The target is a BrnT family toxin from a Chloroflexota bacterium.

Target sequence: MSRYDWDQEKARVNLAKHGVSFEDAETVPGSGLARWAPDPLGHNDSARFVITGYSARGVLLVVVTSEHGPRPRIISARRATKREQHAYEARP

Starting antibody Fv, numbered sequentially along each chain: VH: QVQLQQSGAEVMKPGASVKISCKGTGYTFDYSPDEWVKQRPGHGLERIGEINMYTGILNYNEKFRGKATFTADKSSKTAYMQLSSLTSEDSAVYYCAREDEDTKAMEYWGQGTSVTVSS VL: DVLMTQTPLSLPVSLGDQASISCRSSQSLLRKSGNIYLEWYLQKPGQSPKLLIYKASNRASGVPDRFSGSGSGTDFTLKISRVEAEDLGVYYCFQDSYDTSTFGGGTKLEIK

A model of the two together, with the target as the first chain:
């Protein structure tokens, strides 16, 4: 049983566009070294998080989740850019 | 196939503001950051900064903080850079560019937008 | 900021010559990941820059094998084994190993 929900069509599109499955992306939030950032725009009714971390396949991903209801949803996922990787590597 | 189309040349007066657009097509527009680069006549390339529409994060070269402002419109798949308080030193060709997810380098470049500031 | 110094500023050549362009960074470009984000771009007159080399030594798609990149740490080299007319223009190195990314000053490859 997946810990995350998602739209199956969005998952298919995301895989075609980025080469990243949502099955791999869902392994990121639970990793011990994942970084979580809230919605940078600060919208009060937004429960969106941007999560950066290594997946179970060893790929540094940026995963967007929505934390509404009892189960979080994966909205999108892609590989980290150079700048995102530098920020991840720079953590204390 | 990713392509970046920039707005046309602009002739501006000192003190004005100008807004340059960069419209992406192909699979990566909504997910890749837009880099902005300046090239004055007879000078090299100079990075201005980046807008990451995916995360909402902005990154400015400190030389351009206060001069350049980044915005985006996801519905039109267009990124914008506004230059304020124009002077002759802002006369340049401005490029947008995007990183490829595999190479992690700027593989996609717009055609450039010429801005001329004259009195 | 990381200073990127390119030499020479101008490199006159005859077609068929080998050309070598140097780029030196003020700080090591080696990341903890083992990656070196040093790139080479060619800008032909009237055109946008085009990626040639990424991660110091990897050719971008469609770049002829007469182009090669090498180097580590702070010293990097772009070599062109046999210069062709289409190779003329200005070459830029670019570092993206730090939060503030910087271009070198450029090297103009031109006919002697």
């Amino acid at each position: 049983m997946s810990r995350y929900d998602w739209d199956q069509e969005k998952a298919r599109v995301n895989l075609a566009k980025h080469g990243v499955s949502f099955e791999d992306a869902e392994t990121v939030p639970g990793s011990g070294l994942a970084r979580w950032a809230p919605d940078p725009l600060g919208h009060n009714d937004s429960a969106r998080f941007v999560i950066t971390g290594y997946s179970a396949r060893g790929v540094l991903l940026v995963v967007v989740t929505s934390e509404h209801g009892p189960r979080p949803r994966i909205i999108s996922a892609r590989r980290a850019t150079k700048r995102e990787q530098h920020a991840y590597e720079a953590r204390p | 196939q990713v392509q970046l189309q920039q707005s046309g040349a602009e002739v501006m007066k000192p003190g004005a503001s100008v807004k340059i657009s960069c419209k992406g097509t192909g699979y990566t527009f909504d997910y890749s950051p837009d880099e902005w680069v300046k090239q004055r006549p007879g000078h090299g390339l100079e990075r201005i900064g980046e807008i990451n529409m995916y995360t909402g994060i902005l990154n400015y070269n400190e030389k351009f903080r206060g001069k350049a402002t980044f915005t985006a419109d996801k519905s039109s798949k267009t990124a914008y850079m506004q230059l304020s308080s124009l002077t002759s030193e802002d006369s340049a060709v401005y490029y947008c560019a995007r990183e490829d997810e595999d190479t992690k380098a700027m593989e996609y470049w717009g055609q450039g937008t010429s801005v001329t500031v004259s009195s | 900021d990381v200073l990127m110094t390119q030499t020479p500023l101008s490199l006159p050549v005859s077609l068929g010559d080998q050309a070598s362009i140097s780029c030196r960074s003020s700080q090591s470009l080696l990341r903890k990941s083992g990656n070196i984000y040093l790139e080479w771009y060619l800008q032909k007159p009237g055109q946008s820059p085009k990626l040639l080399i990424y991660k110091a030594s990897n050719r971008a798609s469609g770049v002829p094998d007469r182009f090669s990149g090498s180097g580590s740490g702070t010293d990097f080299t772009l070599k062109i084994s046999r210069v062709e007319a289409e190779d003329l223009g200005v070459y830029y190195c670019f570092q993206d190993s730090y939060d503030t990314s910087t271009f070198g000053g450029g090297t103009k490859l031109e006919i002697k």

Every structure here is predicted, and every verdict on binding is computed from those structures rather than measured.

Light Glu39, in CDR-L1, forms a salt bridge with target Lys82. What happens to predicted binding if we go with light E39Y?

It gets weaker. The variant has no reliable placement on the target, probably because a bulky, neutral ring cannot replace the charge that paired with the lysine. The starting design remains the baseline, on which variants are built until one improves on it.

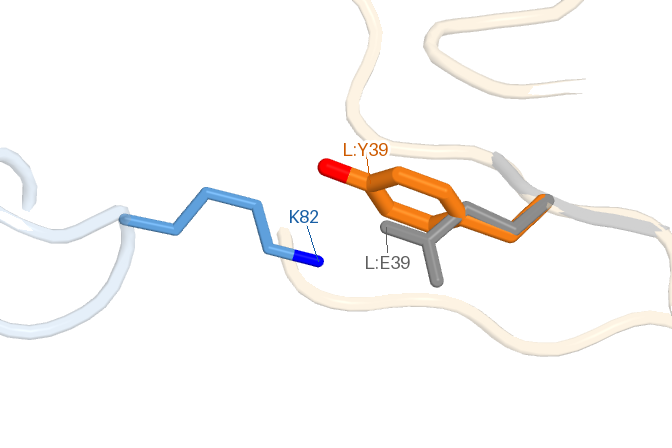
Light E39Y is laid onto the earlier pose beside target Lys82, with the old side chain gray, the new one orange and the target blue. Each close-up shows one of several predicted models, with close polar atoms joined by dashes; only those that persist from model to model count as bonds in the text.

Light Tyr98, in CDR-L3, only grazes target Arg83. Should we expect light Y98W to leave binding intact, or change it?

The prediction leaves it about intact. Tryptophan merely brushes target Arg83 and His86, while contacts elsewhere are traded: Arg83, for example, loses a salt bridge with light Asp99 and gains a hydrogen bond from light Ser101. A larger ring seems to add little here, and the baseline stays.

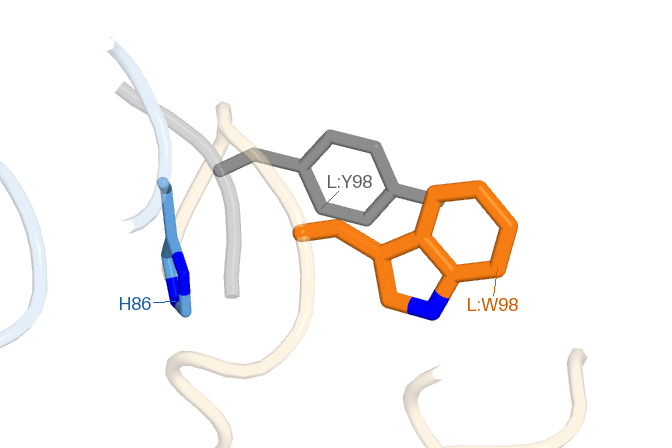
Light Y98W is shown with target His86.

Light Tyr37, in CDR-L1, rests against target Lys82 and His86. What does light Y37F do to predicted affinity?

It leaves it essentially alone. Phenylalanine lies against the same two residues, which suggests that the ring matters more than the hydroxyl in this design. The mutation is not kept.

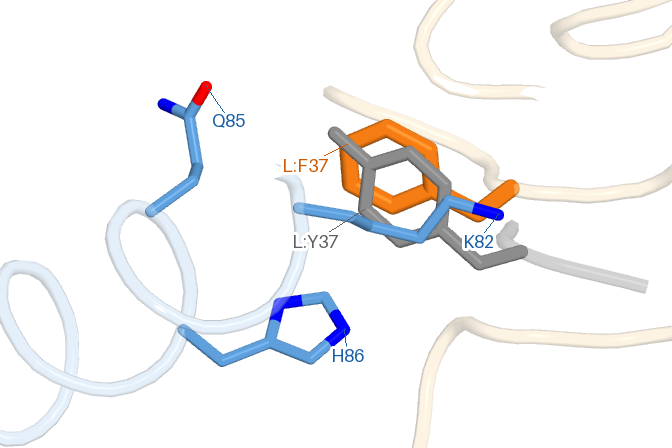
Light Y37F is shown with target Lys82, Gln85 and His86.

Heavy Asn59, in CDR-H2, lies against target Arg83 and hydrogen-bonds to it. Does the heavy N59D variant gain or lose affinity?

Neither; computed affinity is about unchanged. Aspartate makes a salt bridge with target Arg83, but light Asp99 loses its own. One ion pair apparently just replaces another, and the baseline stands.

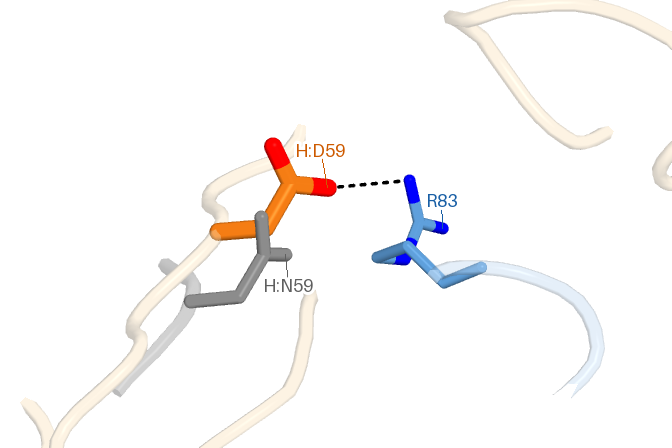
Heavy N59D is shown with target Arg83.

Heavy Lys104, in CDR-H3, hydrogen-bonds to the backbone of target Ala80, and meets target Lys82 through packing and a bond from its own backbone. Which better describes the heavy K104N variant: a stronger predicted binder than the baseline, or a weaker one?

A stronger one. Asparagine keeps the Ala80 bond and the Lys82 packing, though not the backbone bond to Lys82. Heavy Phe29 now reaches target Thr81, while heavy Tyr31 leaves target His18 and light Asp99 loses its bridge to target Arg83. The likely benefit is the removal of a positive charge from beside a target lysine. This variant becomes the baseline.

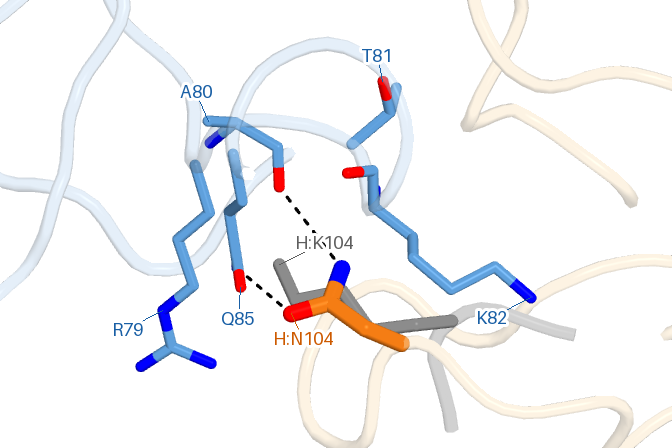
Heavy K104N is shown with target Arg79, Ala80, Thr81, Lys82 and Gln85.

Heavy Glu99, in CDR-H3, sits against target Thr81 and Lys82 and hydrogen-bonds to the Lys82 backbone. What happens to modelled binding with heavy E99Q?

It gets much weaker, and no dependable complex emerges. Glutamine has nearly the same shape, so the missing charge is the likely cause: a carboxylate is a good acceptor for a backbone NH and suits this basic stretch of the target. Glutamate stays.

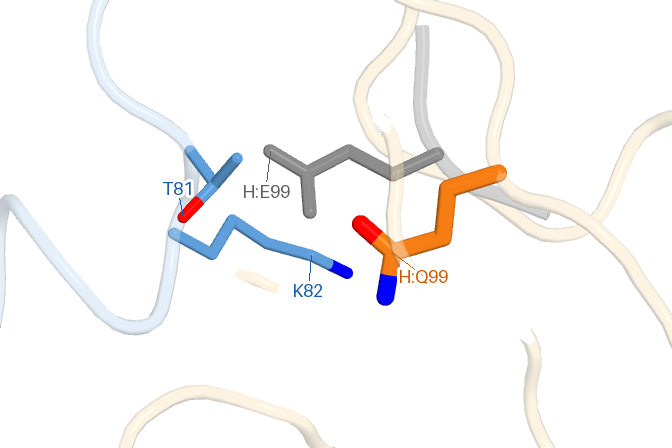
Heavy E99Q is shown with target Thr81 and Lys82.

Light Tyr98 has no consistent target contact in the current baseline. Should we expect light Y98P to preserve binding, or change it?

Predicted binding is roughly preserved. Proline settles against target His86, and light Asp96 swaps a backbone hydrogen bond to that histidine for a side-chain one, but light Arg31 loses its hold on it. These changes may simply cancel, and the baseline is unchanged.

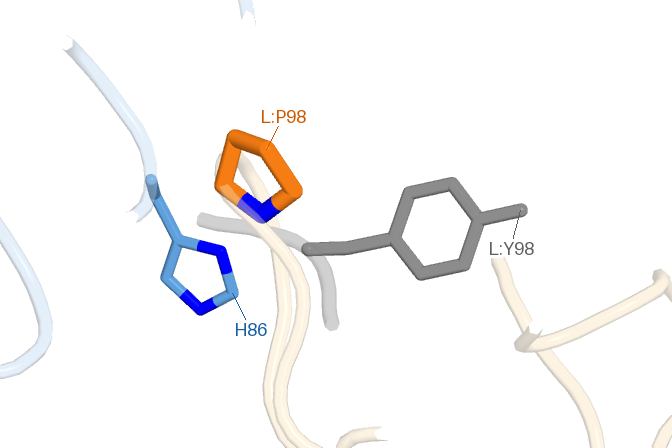
Light Y98P is shown with target His86, the old binder laid onto the new pose.

Heavy Tyr31, in CDR-H1, leans on target Arg78. What does heavy Y31D do to computed affinity?

It reduces it. Aspartate only skims target Lys17, His18 and Arg78, and the binder shifts. New contacts include a salt bridge from heavy Glu101 to target Arg79, while the losses include one from heavy Glu35 to target Arg83. In this pose, the ring's packing seems to be given up without the acid finding a firm partner. The baseline stays.

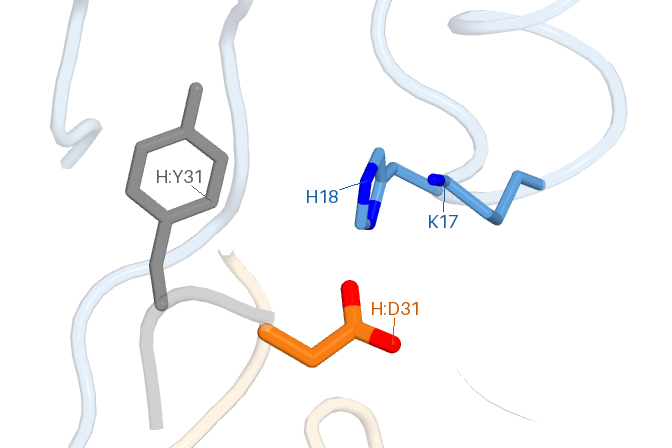
Heavy Y31D is shown with target Lys17 and His18, the old binder laid onto the new pose.

Light Arg31, in CDR-L1, lies along target His86, hydrogen-bonds to its backbone and forms a salt bridge with target Glu89. Does the light R31Y variant gain or lose affinity?

It is predicted to lose a great deal, and it cannot be placed on the target with confidence. Tyrosine could pack against a histidine, but it offers no positive charge for Glu89, which may explain the loss. The variant is dropped.

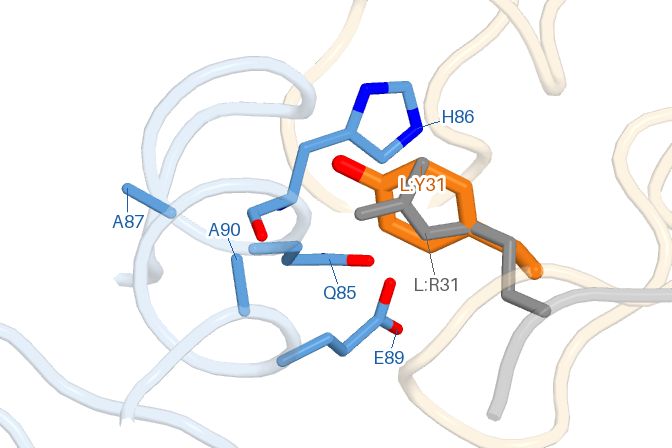
Light R31Y is laid onto the earlier pose near target Gln85, His86, Ala87, Glu89 and Ala90.

Light R31I puts a branched hydrocarbon in place of that same partner of target His86 and Glu89. Is this variant modelled as a stronger binder than the baseline, or a weaker one?

A far weaker one, again without a trustworthy pose. Since neither an aromatic nor an aliphatic replacement serves, the position probably depends on arginine's charge, reach and hydrogen bonding. Arginine stays.

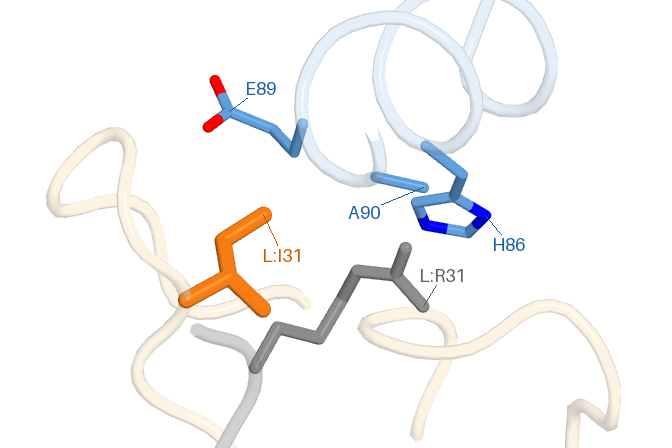
Light R31I is shown with target His86, Glu89 and Ala90.

Heavy E99D keeps the charge but shortens the side chain that touches target Thr81 and bonds to the backbone of target Lys82. What happens to predicted binding if we make this mutation?

It falls sharply, leaving no reliable contacts to inspect. Aspartate is one methylene shorter and may not reach the backbone. Together with heavy E99Q, this suggests that both length and charge are needed, and the baseline keeps its glutamate.

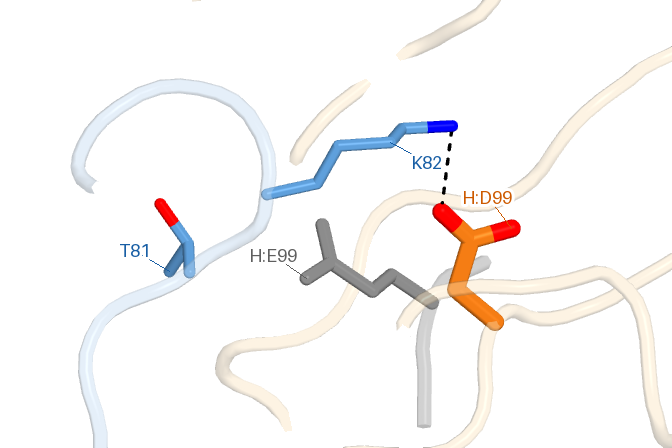
Heavy E99D is shown with target Thr81 and Lys82.

Heavy Tyr54 in CDR-H2 touches target Leu41, heavy Asp102 in CDR-H3 forms a salt bridge with target Arg79, and light Tyr98 has no regular partner. Should we expect heavy Y54Q, heavy D102I and light Y98P together to leave binding as it is, or change it?

They change predicted binding for the better. Gln54 hydrogen-bonds to target Arg78, Pro98 rests on target His86, and Ile102 hardly reaches target Arg79. The Arg79 salt bridge goes, as do those from heavy Glu35 to target Arg83 and light Arg31 to target Glu89, along with Arg31's bond to the His86 backbone.

Glutamine's amide is a plausible partner for arginine, but with so many losses the contacts do not fully explain the gain. Light Y98P was neutral alone, and neither heavy mutation is isolated, so none can take the credit. All three enter the baseline.

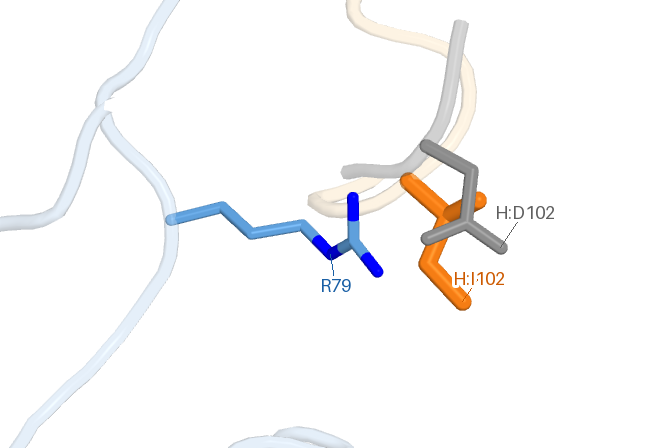
Heavy D102I is shown with target Arg79.

In this baseline, heavy Tyr31 lies against target His18 and Arg78. What does heavy Y31D do to predicted affinity here?

It raises it. Aspartate forms a salt bridge with target Lys17 and both touches and hydrogen-bonds to His18. The same mutation hurt earlier, so the three intervening changes presumably let the acid engage partners it previously only skimmed. This variant becomes the baseline.

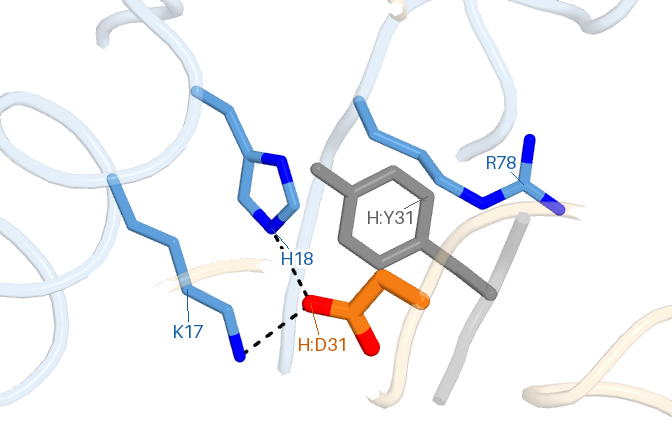
Heavy Y31D is shown with target Lys17, His18 and Arg78.

Heavy Pro33 in CDR-H1 contacts target Thr81, heavy Glu99 still holds target Thr81 and Lys82, and light Thr100 in CDR-L3 makes no lasting contact. Does a variant with heavy P33V, heavy E99Q and light T100S gain or lose affinity?

It loses computed affinity. Val33 keeps the Thr81 contact and Ser100 brushes target Arg83, but Gln99 gives up the backbone bond and scarcely meets Lys82. Heavy E99Q is the likeliest cause, given its earlier effect alone. None of the three is kept.

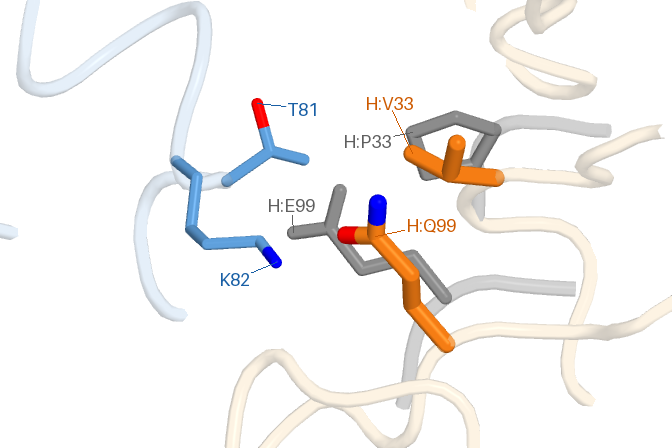
Heavy E99Q and heavy P33V are shown with target Thr81 and Lys82.

Light T100S by itself removes a methyl group from a residue with no persistent target contact. Which better describes this variant: a stronger predicted binder than the baseline, or a weaker one?

Neither; it is about equivalent. Serine also has no lasting contact, which supports blaming the heavy mutations for the previous loss. The baseline holds.

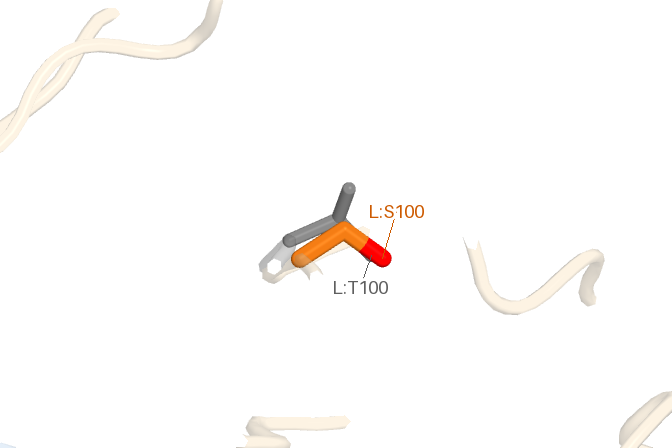
Light T100S is shown with no target residue close enough to draw.

Heavy Glu50 in CDR-H2 touches target Arg83. Light Tyr37 lies across target Lys82, Gln85 and His86, hydrogen-bonding to Gln85, and light Asp96 in CDR-L3 forms salt bridges with target Lys82 and Arg83 and a hydrogen bond to His86. What happens to modelled binding with heavy E50K, light Y37K and light D96Y?

It gets much weaker, with no credible pose. Removing two acids and adding two lysines probably turns attraction to this basic patch into repulsion, although the individual effects cannot be separated. The variant is discarded.

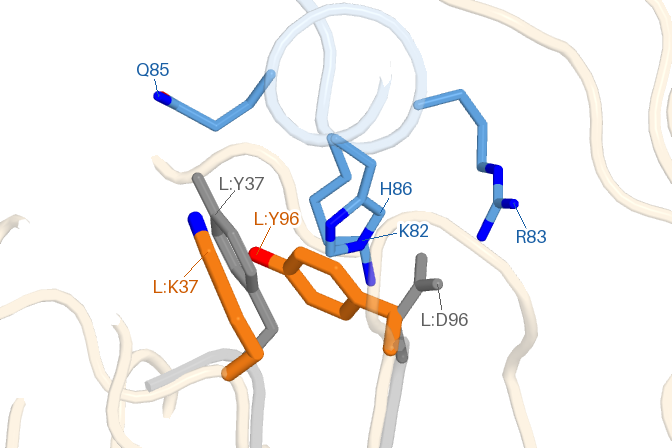
Light D96Y and light Y37K are laid onto the earlier pose beside target Lys82, Arg83, Gln85 and His86.

Light Ser101, in CDR-L3, makes only glancing contact with target Arg83. Should we expect light S101A to leave binding intact, or change it?

Predicted binding stays about intact. Alanine has no regular contact with the target, so the hydroxyl seems to contribute little. The baseline is retained.

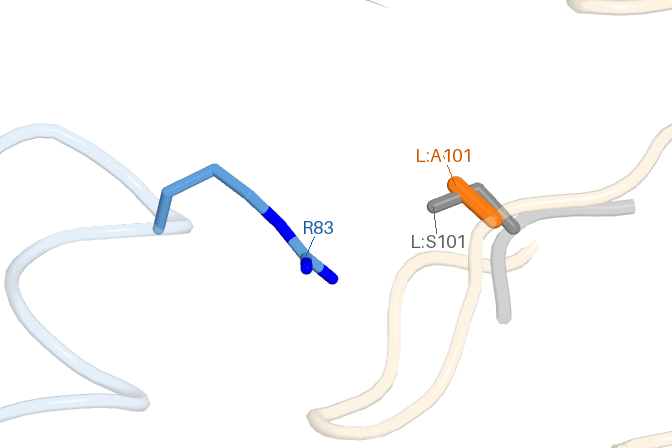
Light S101A is shown with target Arg83.

Heavy Glu99 bonds to the backbone of target Lys82, light Tyr37 rests against that lysine and target Gln85 and His86, and light Phe94 in CDR-L3 just reaches the lysine. What do heavy E99I, light Y37W and light F94L do to predicted affinity?

They reduce it greatly, and the complex is too uncertain to interpret. Losing the carboxylate fits the other results at heavy position 99, though either light mutation may also contribute. The variant is not kept.

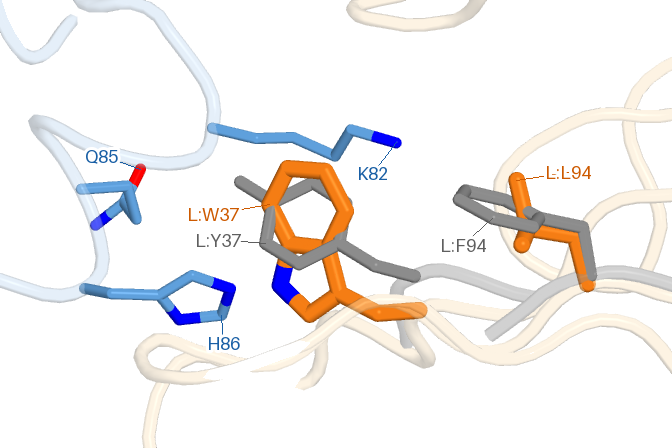
Light Y37W and light F94L are laid onto the earlier pose beside target Lys82, Gln85 and His86.

The best design overall carries heavy Y31D, Y54Q, D102I and K104N with light Y98P. Its predicted binding is far better than the starting design's, and its modelled interface is moderately confident.

Final sequence: VH: QVQLQQSGAEVMKPGASVKISCKGTGYTFDDSPDEWVKQRPGHGLERIGEINMQTGILNYNEKFRGKATFTADKSSKTAYMQLSSLTSEDSAVYYCAREDEITNAMEYWGQGTSVTVSS VL: DVLMTQTPLSLPVSLGDQASISCRSSQSLLRKSGNIYLEWYLQKPGQSPKLLIYKASNRASGVPDRFSGSGSGTDFTLKISRVEAEDLGVYYCFQDSPDTSTFGGGTKLEIK

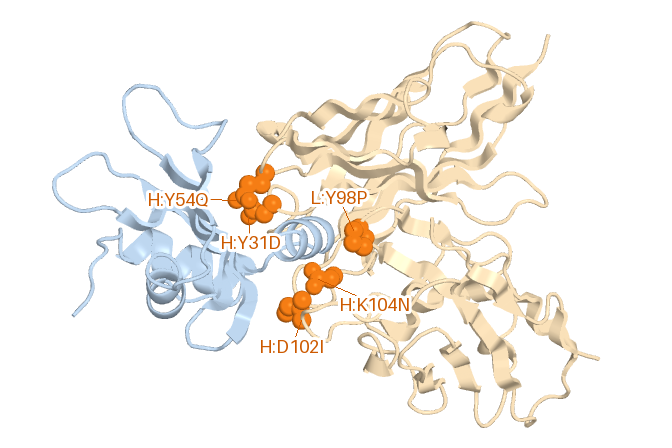
The whole final complex is shown with the target pale blue, the binder pale orange and the side chains that differ from the start as orange spheres.

The predictions favor an acidic and polar surface around target Lys82 and Arg83. They call for glutamate at heavy 99, apparently for both charge and reach, and prefer glutamate to tyrosine at light 39 and neutral asparagine to lysine at heavy 104. Light Asp96 and heavy Glu50 also meet this patch, though neither is tested alone. Farther along the target helix, His86 and Glu89 are best served by arginine at light 31, alongside a ring at light 37, where phenylalanine matches tyrosine in the starting design.

Target Lys17 and His18 favor aspartate at heavy 31, but only in the background with heavy Ile102, light Pro98 and heavy Gln54, whose amide bonds to target Arg78. The single changes tried at heavy 59 and light 98, 100 and 101 make little difference. The predictions argue against shortening or neutralizing heavy Glu99, putting an uncharged residue at light 31, or bringing positive charge up to target Lys82 and Arg83.